# Recognition of a bacterial nitroreductase domain by a minibinder

The starting design is a 65-residue helical minibinder that sits against a helix-and-loop surface of a bacterial nitroreductase domain-containing protein. All structures and binding effects here are model predictions, and experiments might show something different.

Target sequence: MELREVIKKRRSIRKFKDVSVAKERIEKLLKFAMWAPSGMNLQNWYFVVVTGNKKTKLVDIAKRAFDNYISKSLEIVFKEHRSVIEDSKRFFYTLGNAPLVVCAYTEHTIEGELTDIQAVAAAIENFLLLLTEDGLGGCWMTGPVHLETEINKLLGVNDKKLQAVIPVGIPDISPPVPKRKEGKLKWIGWD

Starting design: NDDEYIEQIKKMSDEDLKDIFMNGFGLSEEEAEDVIKYVRKDKEAAKLLYLLMTLDGGFFFRFYR

The two are predicted to dock like this:
């Protein structure tokens, strides 16, 4: 599959088949993803790949975050459109039944928070493209601050900043192609 | 603050909000138009929509039909 096809095909996948994914398969994709650029080549990303009982507990954390911090806002905004509330609840309660979850962190550096976040974001996008090329998929979730403390305790991670929680698996849904917006380019020095 | 959040929603066109509700939250066009009218009239709903879209992560709320 050509790179341009992979870029266009990648979607946020929120429902996964009940099929495990081999550790070695994910490891290879993450190693390639870590060819992303970083400030001063510090490569200040850190990935934790979670399955089994720890994944189940991670799903329970997402469930509590939904119940405690998200549910009320959805009930108010979408009070007349309850399917939105139910669909959101289902995703947070299960993380789409993903067989594994990847948590992405920044390590603290002297380059500063902006550069550190940009490096991890580049690596995460590489990973999502590699998943798509390999017939897998994921969903880049940004957790609220409250999720980070509990997640870090669960995973035994210290002195790193949680940037993403990514359910990963074989897609069990084919999301529609999103509409593309125009007017996002300005050309200077041409003519 | 709450005024800044409400102002950001006020600046969004109906077309942009409709796209978010239809493609992000999975509403029909009629349902999206209904929620837009509600959010335009209710400041708390506008604030909470902004928070759902930004502070809780935009990737959480993409729904497909």

The binder's Phe21, Phe25, Leu27 and Val35 gather around target Phe78, while its Glu31 and Asp34 meet target His81. Binder Tyr38, Leu48, Leu49 and Leu52 cover the target helix from Ser73 to Val77. In the binder's tail, Asp56 and Phe60 reach target Ile70 and Phe92, respectively. This design is the first incumbent, the best so far, on which each round builds.

## Round 1: D34A+L52F

D34A+L52F in the binder is expected to lower affinity sharply. Alanine cannot keep Asp34's hydrogen bond to target His81, and phenylalanine may crowd the place where Leu52 fits against target Ser73, Leu74 and Val77. No reliable bound structure emerges to test either idea.

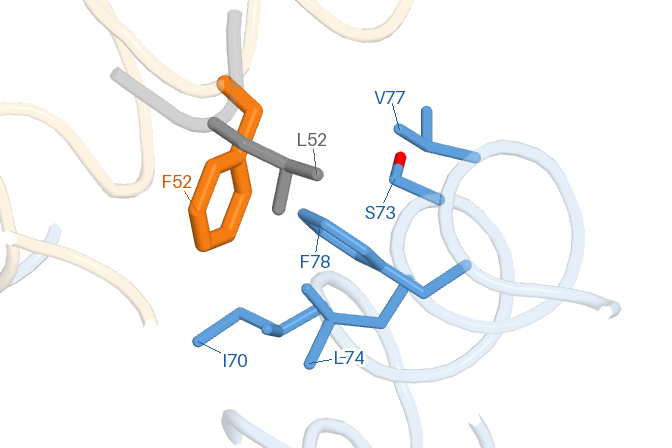
L52F beside target Ile70, Ser73, Leu74, Val77 and Phe78, with the old side chain gray, the new one orange and target residues blue. The close-ups each come from a single predicted structure, whose polar contacts are dashed; a bond that most other predictions lack is treated as absent in the text.

## Round 2: E31F+Y38K

The binder bearing E31F+Y38K is predicted to engage the target far less tightly than the incumbent does. Binder Tyr38 had hydrogen-bonded to the backbone of target Ile76 and rested against Val77 and Lys79, a double role that flexible lysine probably fills poorly. Glu31, which touched target His81, changes too, and the variant cannot be placed with confidence.

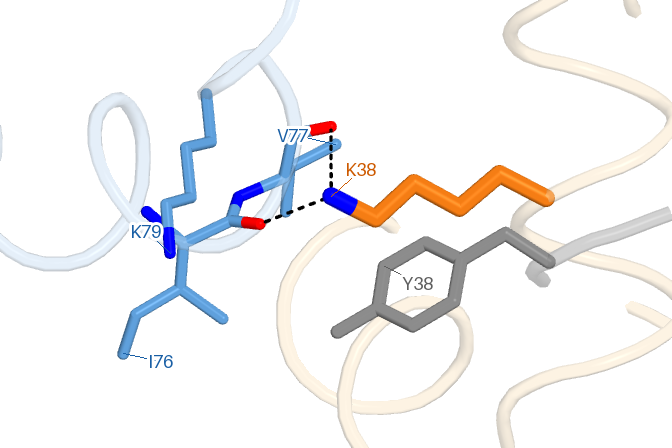
Y38K with target Ile76, Val77 and Lys79.

## Round 3: F21Y+E31H

The likely effect of F21Y+E31H is that binding gets much weaker. One replacement adds a hydroxyl to a ring that lay against target Phe78, and the other removes an acid beside target His81. Burying that hydroxyl could be costly, but the new geometry is uncertain.

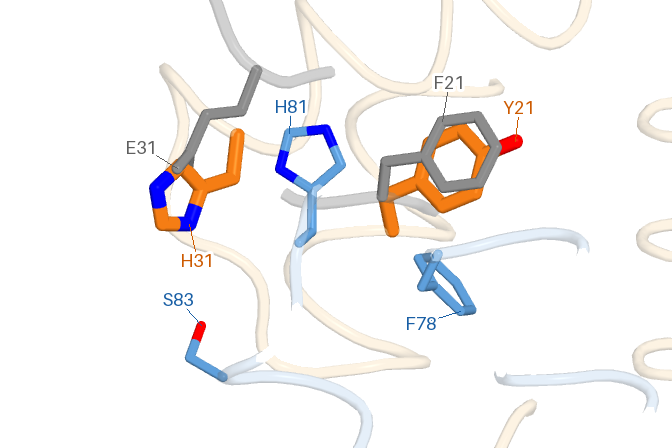
F21Y+E31H near target Phe78, His81 and Ser83.

## Round 4: L52A+F61I

With L52A+F61I, computed binding comes out far weaker than for the incumbent. Binder Phe61 only grazed target Arg14, whereas Leu52 sat snugly on the target helix. A gap left by alanine is a plausible cause, though there is no dependable model of the complex to confirm it.

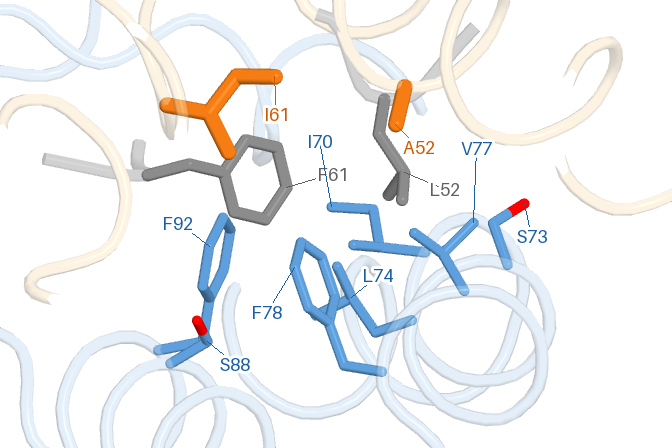
L52A+F61I with target Ile70, Ser73, Leu74, Val77 and Phe92.

## Round 5: D34F+F59Y

When D34F+F59Y is applied, the modelled hold on the target weakens. Binder Phe34 lies against target Glu80 and His81 but gives up aspartate's hydrogen bond. Binder residue 59 moves from brushing target Met141 to packing against His146, and the binder's Phe61 gains target Phe92. The added packing apparently does not repay what is lost.

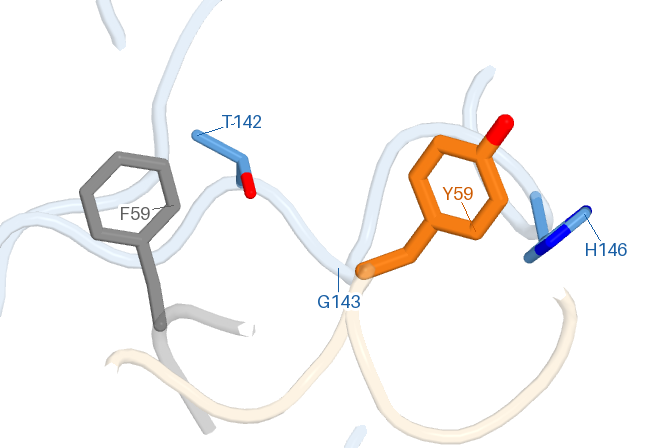
F59Y near target Thr142, Gly143 and His146, with the old binder laid onto the new pose.

## Round 6: F60Y+Y64F

For F60Y+Y64F, the model expects binding to hold about level. The binder's ring at 60 leaves target Phe92 for Leu74 and Ser88. Binder residue 64, previously in faint contact, settles against target Arg14, which also hydrogen-bonds to the backbone of binder Phe63. The rearrangement brings no clear advantage, so the starting design stays.

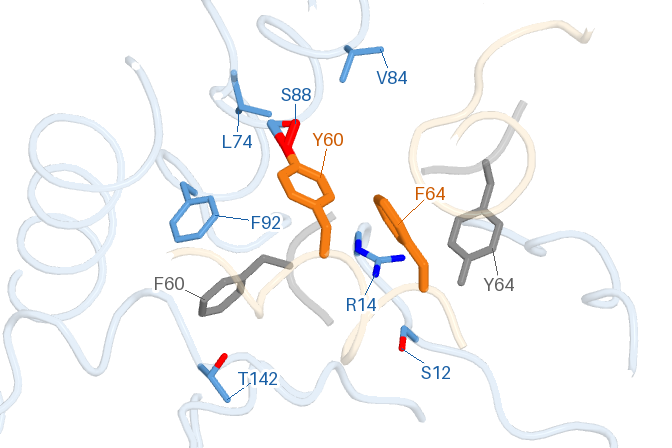
F60Y+Y64F with target Ser12, Arg14, Leu74, Ser88 and Phe92.

## Round 7: D34L+F60I

D34L+F60I is expected to lower affinity for the target. Neither new side chain finds a steady partner, where the old ones held target His81 and Phe92. Binder Val35 also slips off target Phe78, although binder Phe63 gains target Arg14. Hydrophobicity alone seems to offer little without a surface to cover.

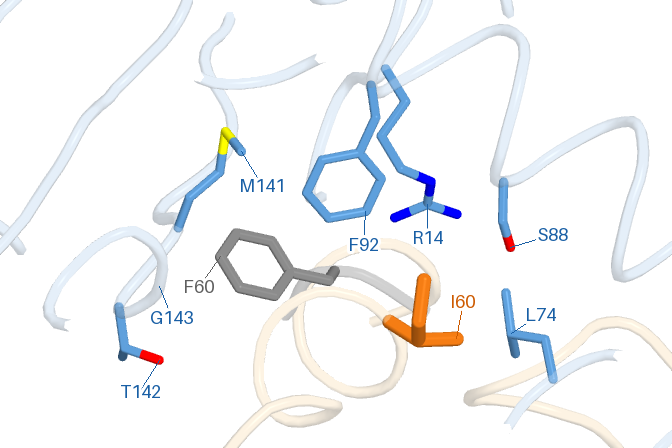
F60I among target Arg14, Leu74, Ser88, Phe92 and Met141.

## Round 8: E44D+L49G

The binder bearing E44D+L49G is predicted to engage far less tightly than the incumbent, and its placement is unresolved. Glu44 only skimmed target Ile76, while Leu49 rested on target Val77. Glycine removes that packing and may also destabilize the binder's fourth helix.

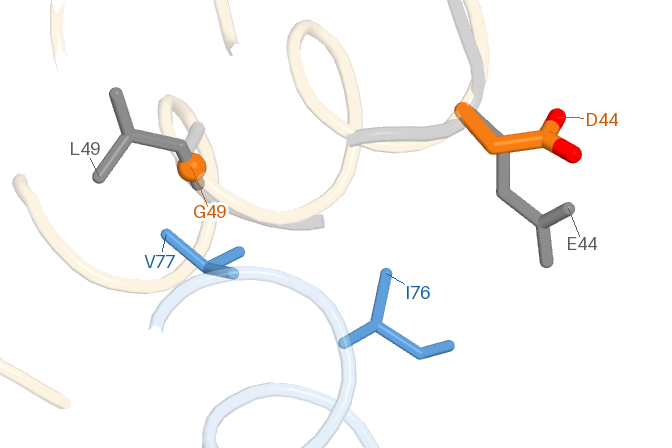
E44D+L49G beside target Ile76 and Val77.

## Round 9: L48N+F63G

The likely effect of L48N+F63G is that binding gets stronger, and this variant becomes the incumbent. Binder Asn48 keeps leucine's packing against target Ser73 and Ile76 and adds a hydrogen bond to Ser73, while binder Glu44 closes on target Ile76. An amide of about leucine's size plausibly suits this partly polar patch. Binder residue 63 stays at the fringe near target Arg14, but glycine's flexibility could also contribute.

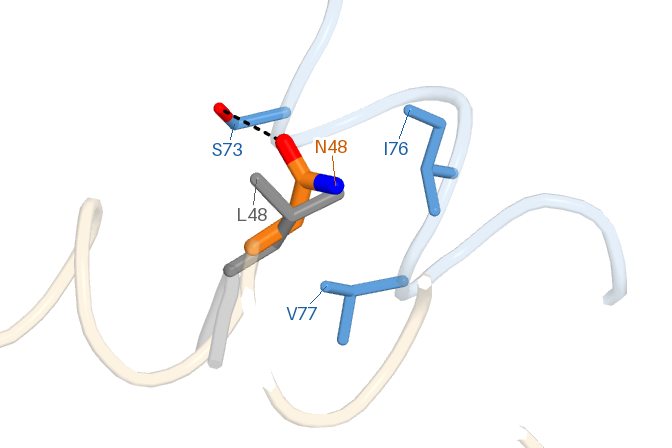
L48N with target Ser73, Ile76 and Val77.

## Round 10: D34Q+N48D

With D34Q+N48D, predicted binding comes out far weaker than for the incumbent. The contacts do not explain it: binder Gln34 still touches target His81, binder Asp48 keeps the packing and the hydrogen bond to target Ser73, and binder Phe59 gains target Ser88. One possibility is the cost of stripping water from a charged group at 48.

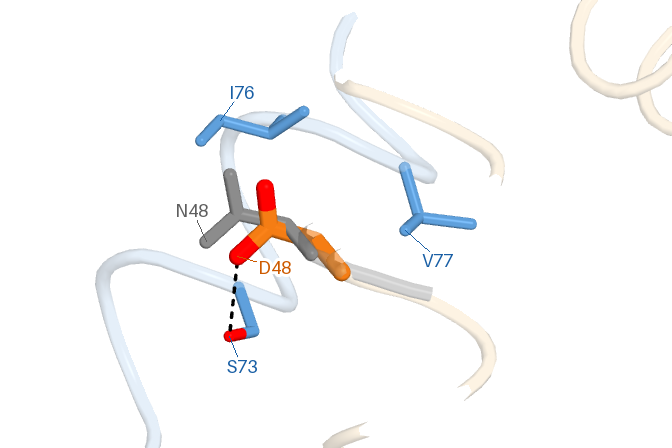
N48D with target Ser73, Ile76 and Val77.

## Round 11: E31L+Y38L

When E31L+Y38L is applied, the modelled association weakens greatly. Binder Leu31 still meets target His81, but Leu38 scarcely reaches target Ile76 and Val77 and lacks tyrosine's hydrogen-bonding hydroxyl. The incumbent's hydrogen bond from Asp56 to target His146 also disappears. As in round 2, the result suggests that Tyr38 is hard to replace.

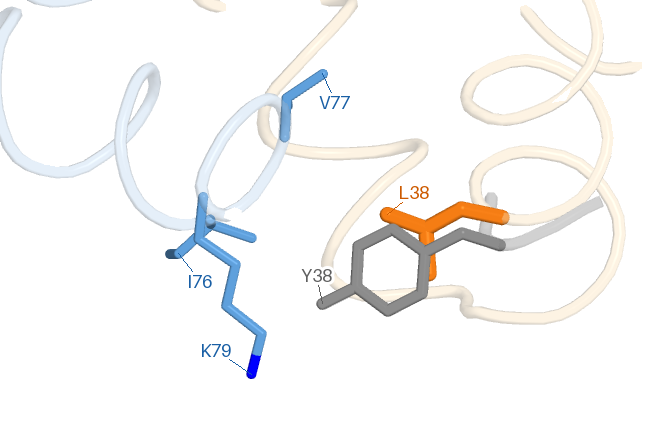
Y38L with target Ile76, Val77 and Lys79.

## Round 12: D56L+F60E

For D56L+F60E, the model expects binding to rise, and both replacements join L48N+F63G in the incumbent. Binder Phe60 had lain against target Ile70 and Phe92. Glu60 instead packs with target Phe91, Phe92 and Met141, hydrogen-bonds to the backbone of Thr142 and Gly143, and uses its own backbone to bond with Arg14. Backbone amides are good partners for a carboxylate, which may explain the preference.

Binder residue 56 leaves target Ile70 and now bonds to target His146 through its main chain. Binder Val35 loses target Phe78.

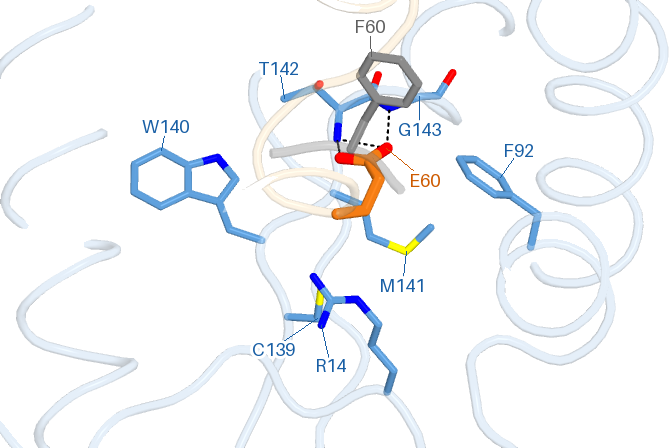
F60E among target Arg14, Phe92 and Cys139 to Gly143, with the old binder laid onto the new pose.

## Round 13: F25A+L52N

F25A+L52N is expected to lower affinity steeply. Binder Ala25 keeps target Val84 but no longer reaches Phe78. Binder Asn52 gains hydrogen bonds to target Ser73 while losing Val77, and losses elsewhere include a salt bridge from binder Asp19 to target Lys181. The new polar bonds appear to be a poor exchange for the nonpolar cover.

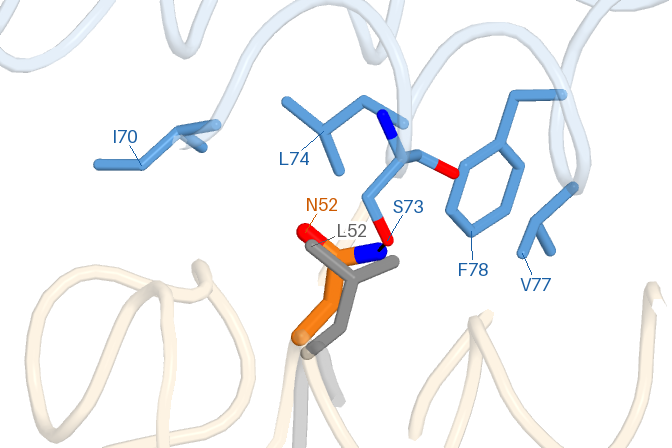
L52N beside target Ile70, Ser73, Leu74, Val77 and Phe78.

## Round 14: L49E+L56Y

The binder bearing L49E+L56Y is computed to engage much less tightly than the incumbent. Its Tyr56 packs against target Ile70, Ser73 and His146 but forfeits the main-chain hydrogen bond. Its Glu49, like the leucine before it, hardly touches the target, yet brings a charge near target Val77 and Phe78. Either change could be responsible.

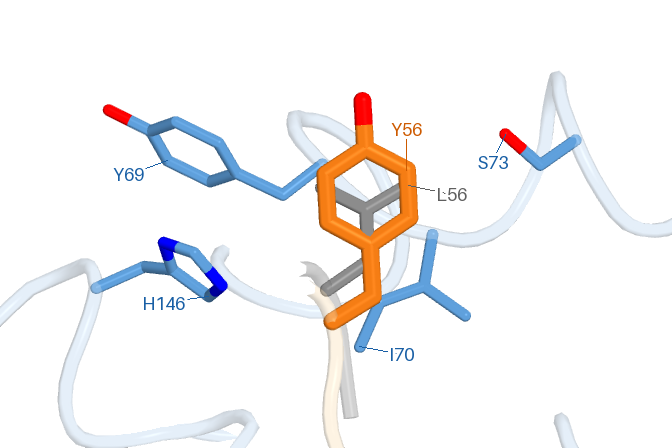
L56Y with target Tyr69, Ile70, Ser73 and His146.

## Round 15: L49Y+R62P

The predicted effect of L49Y+R62P is weaker binding. Binder Tyr49 makes fuller contact with target Val77, and binder residue 62 remains marginal to target Arg14. Elsewhere, the binder's Val35 regains target Phe78, but its Asp19 and Asp34 lose target Lys181 and His81. The larger ring or the rigid proline may shift how the binder sits.

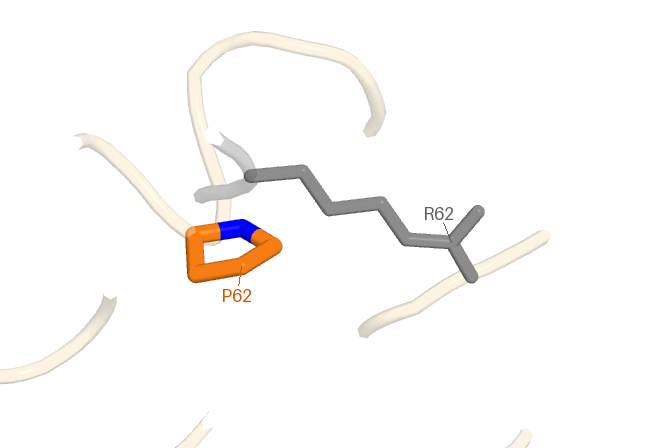
R62P, with no target residue close enough to be drawn.

## Round 16: L27E+E60F

With L27E+E60F, computed binding comes out weaker than for the incumbent. Binder Glu27 keeps leucine's contacts and adds a hydrogen bond to target His81, but puts a charge beside target Phe78 and Val84. The restored Phe60 has none of glutamate's steady contacts, and binder Leu56 and Phe59 lose their backbone bonds to target His146 and Arg14. This is consistent with Glu60 anchoring the tail.

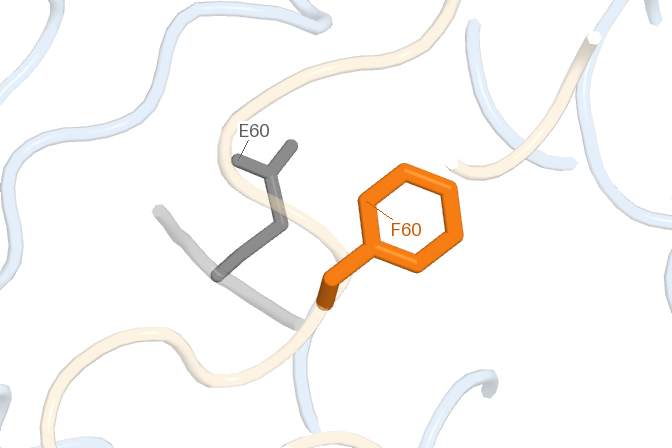
E60F, with the old binder laid onto the new pose and no target residue close enough to be drawn.

## The final design: L48N+D56L+F60E+F63G

The best design is the one from round 12. It is predicted to bind far better than the start, and its interface is modelled with confidence.

Final sequence: NDDEYIEQIKKMSDEDLKDIFMNGFGLSEEEAEDVIKYVRKDKEAAKNLYLLMTLLGGFEFRGYR

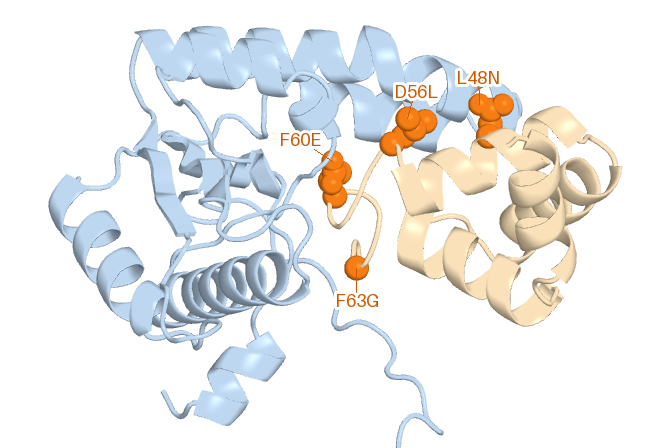
The whole final complex, target pale blue and binder pale orange, with the side chains that differ from the start as orange spheres.

## What this target wants from a binder

Because replacements come in pairs, preferences at single positions are inferences. The predictions favor a nonpolar core, with binder Phe21, Phe25 and Leu27 around target Phe78 and a leucine at 52 against target Leu74 and Val77. At its edge they favor side chains that both pack and hydrogen-bond: binder Asp34 at target His81, Tyr38 at the target's Ile76 backbone, and neutral Asn48 at target Ser73. In the tail they favor Glu60 against the backbone of target Thr142 and Gly143, supported by main-chain bonds to target Arg14 and His146.

The predictions disfavor variants that resize binder Leu52 or make it polar, strip the rings from 25 or 38, replace Asp34, or put acids at 27, 48 or 49. Extra contacts alone do not secure a predicted gain, and the favored designs add hydrogen bonds while keeping the core side chains.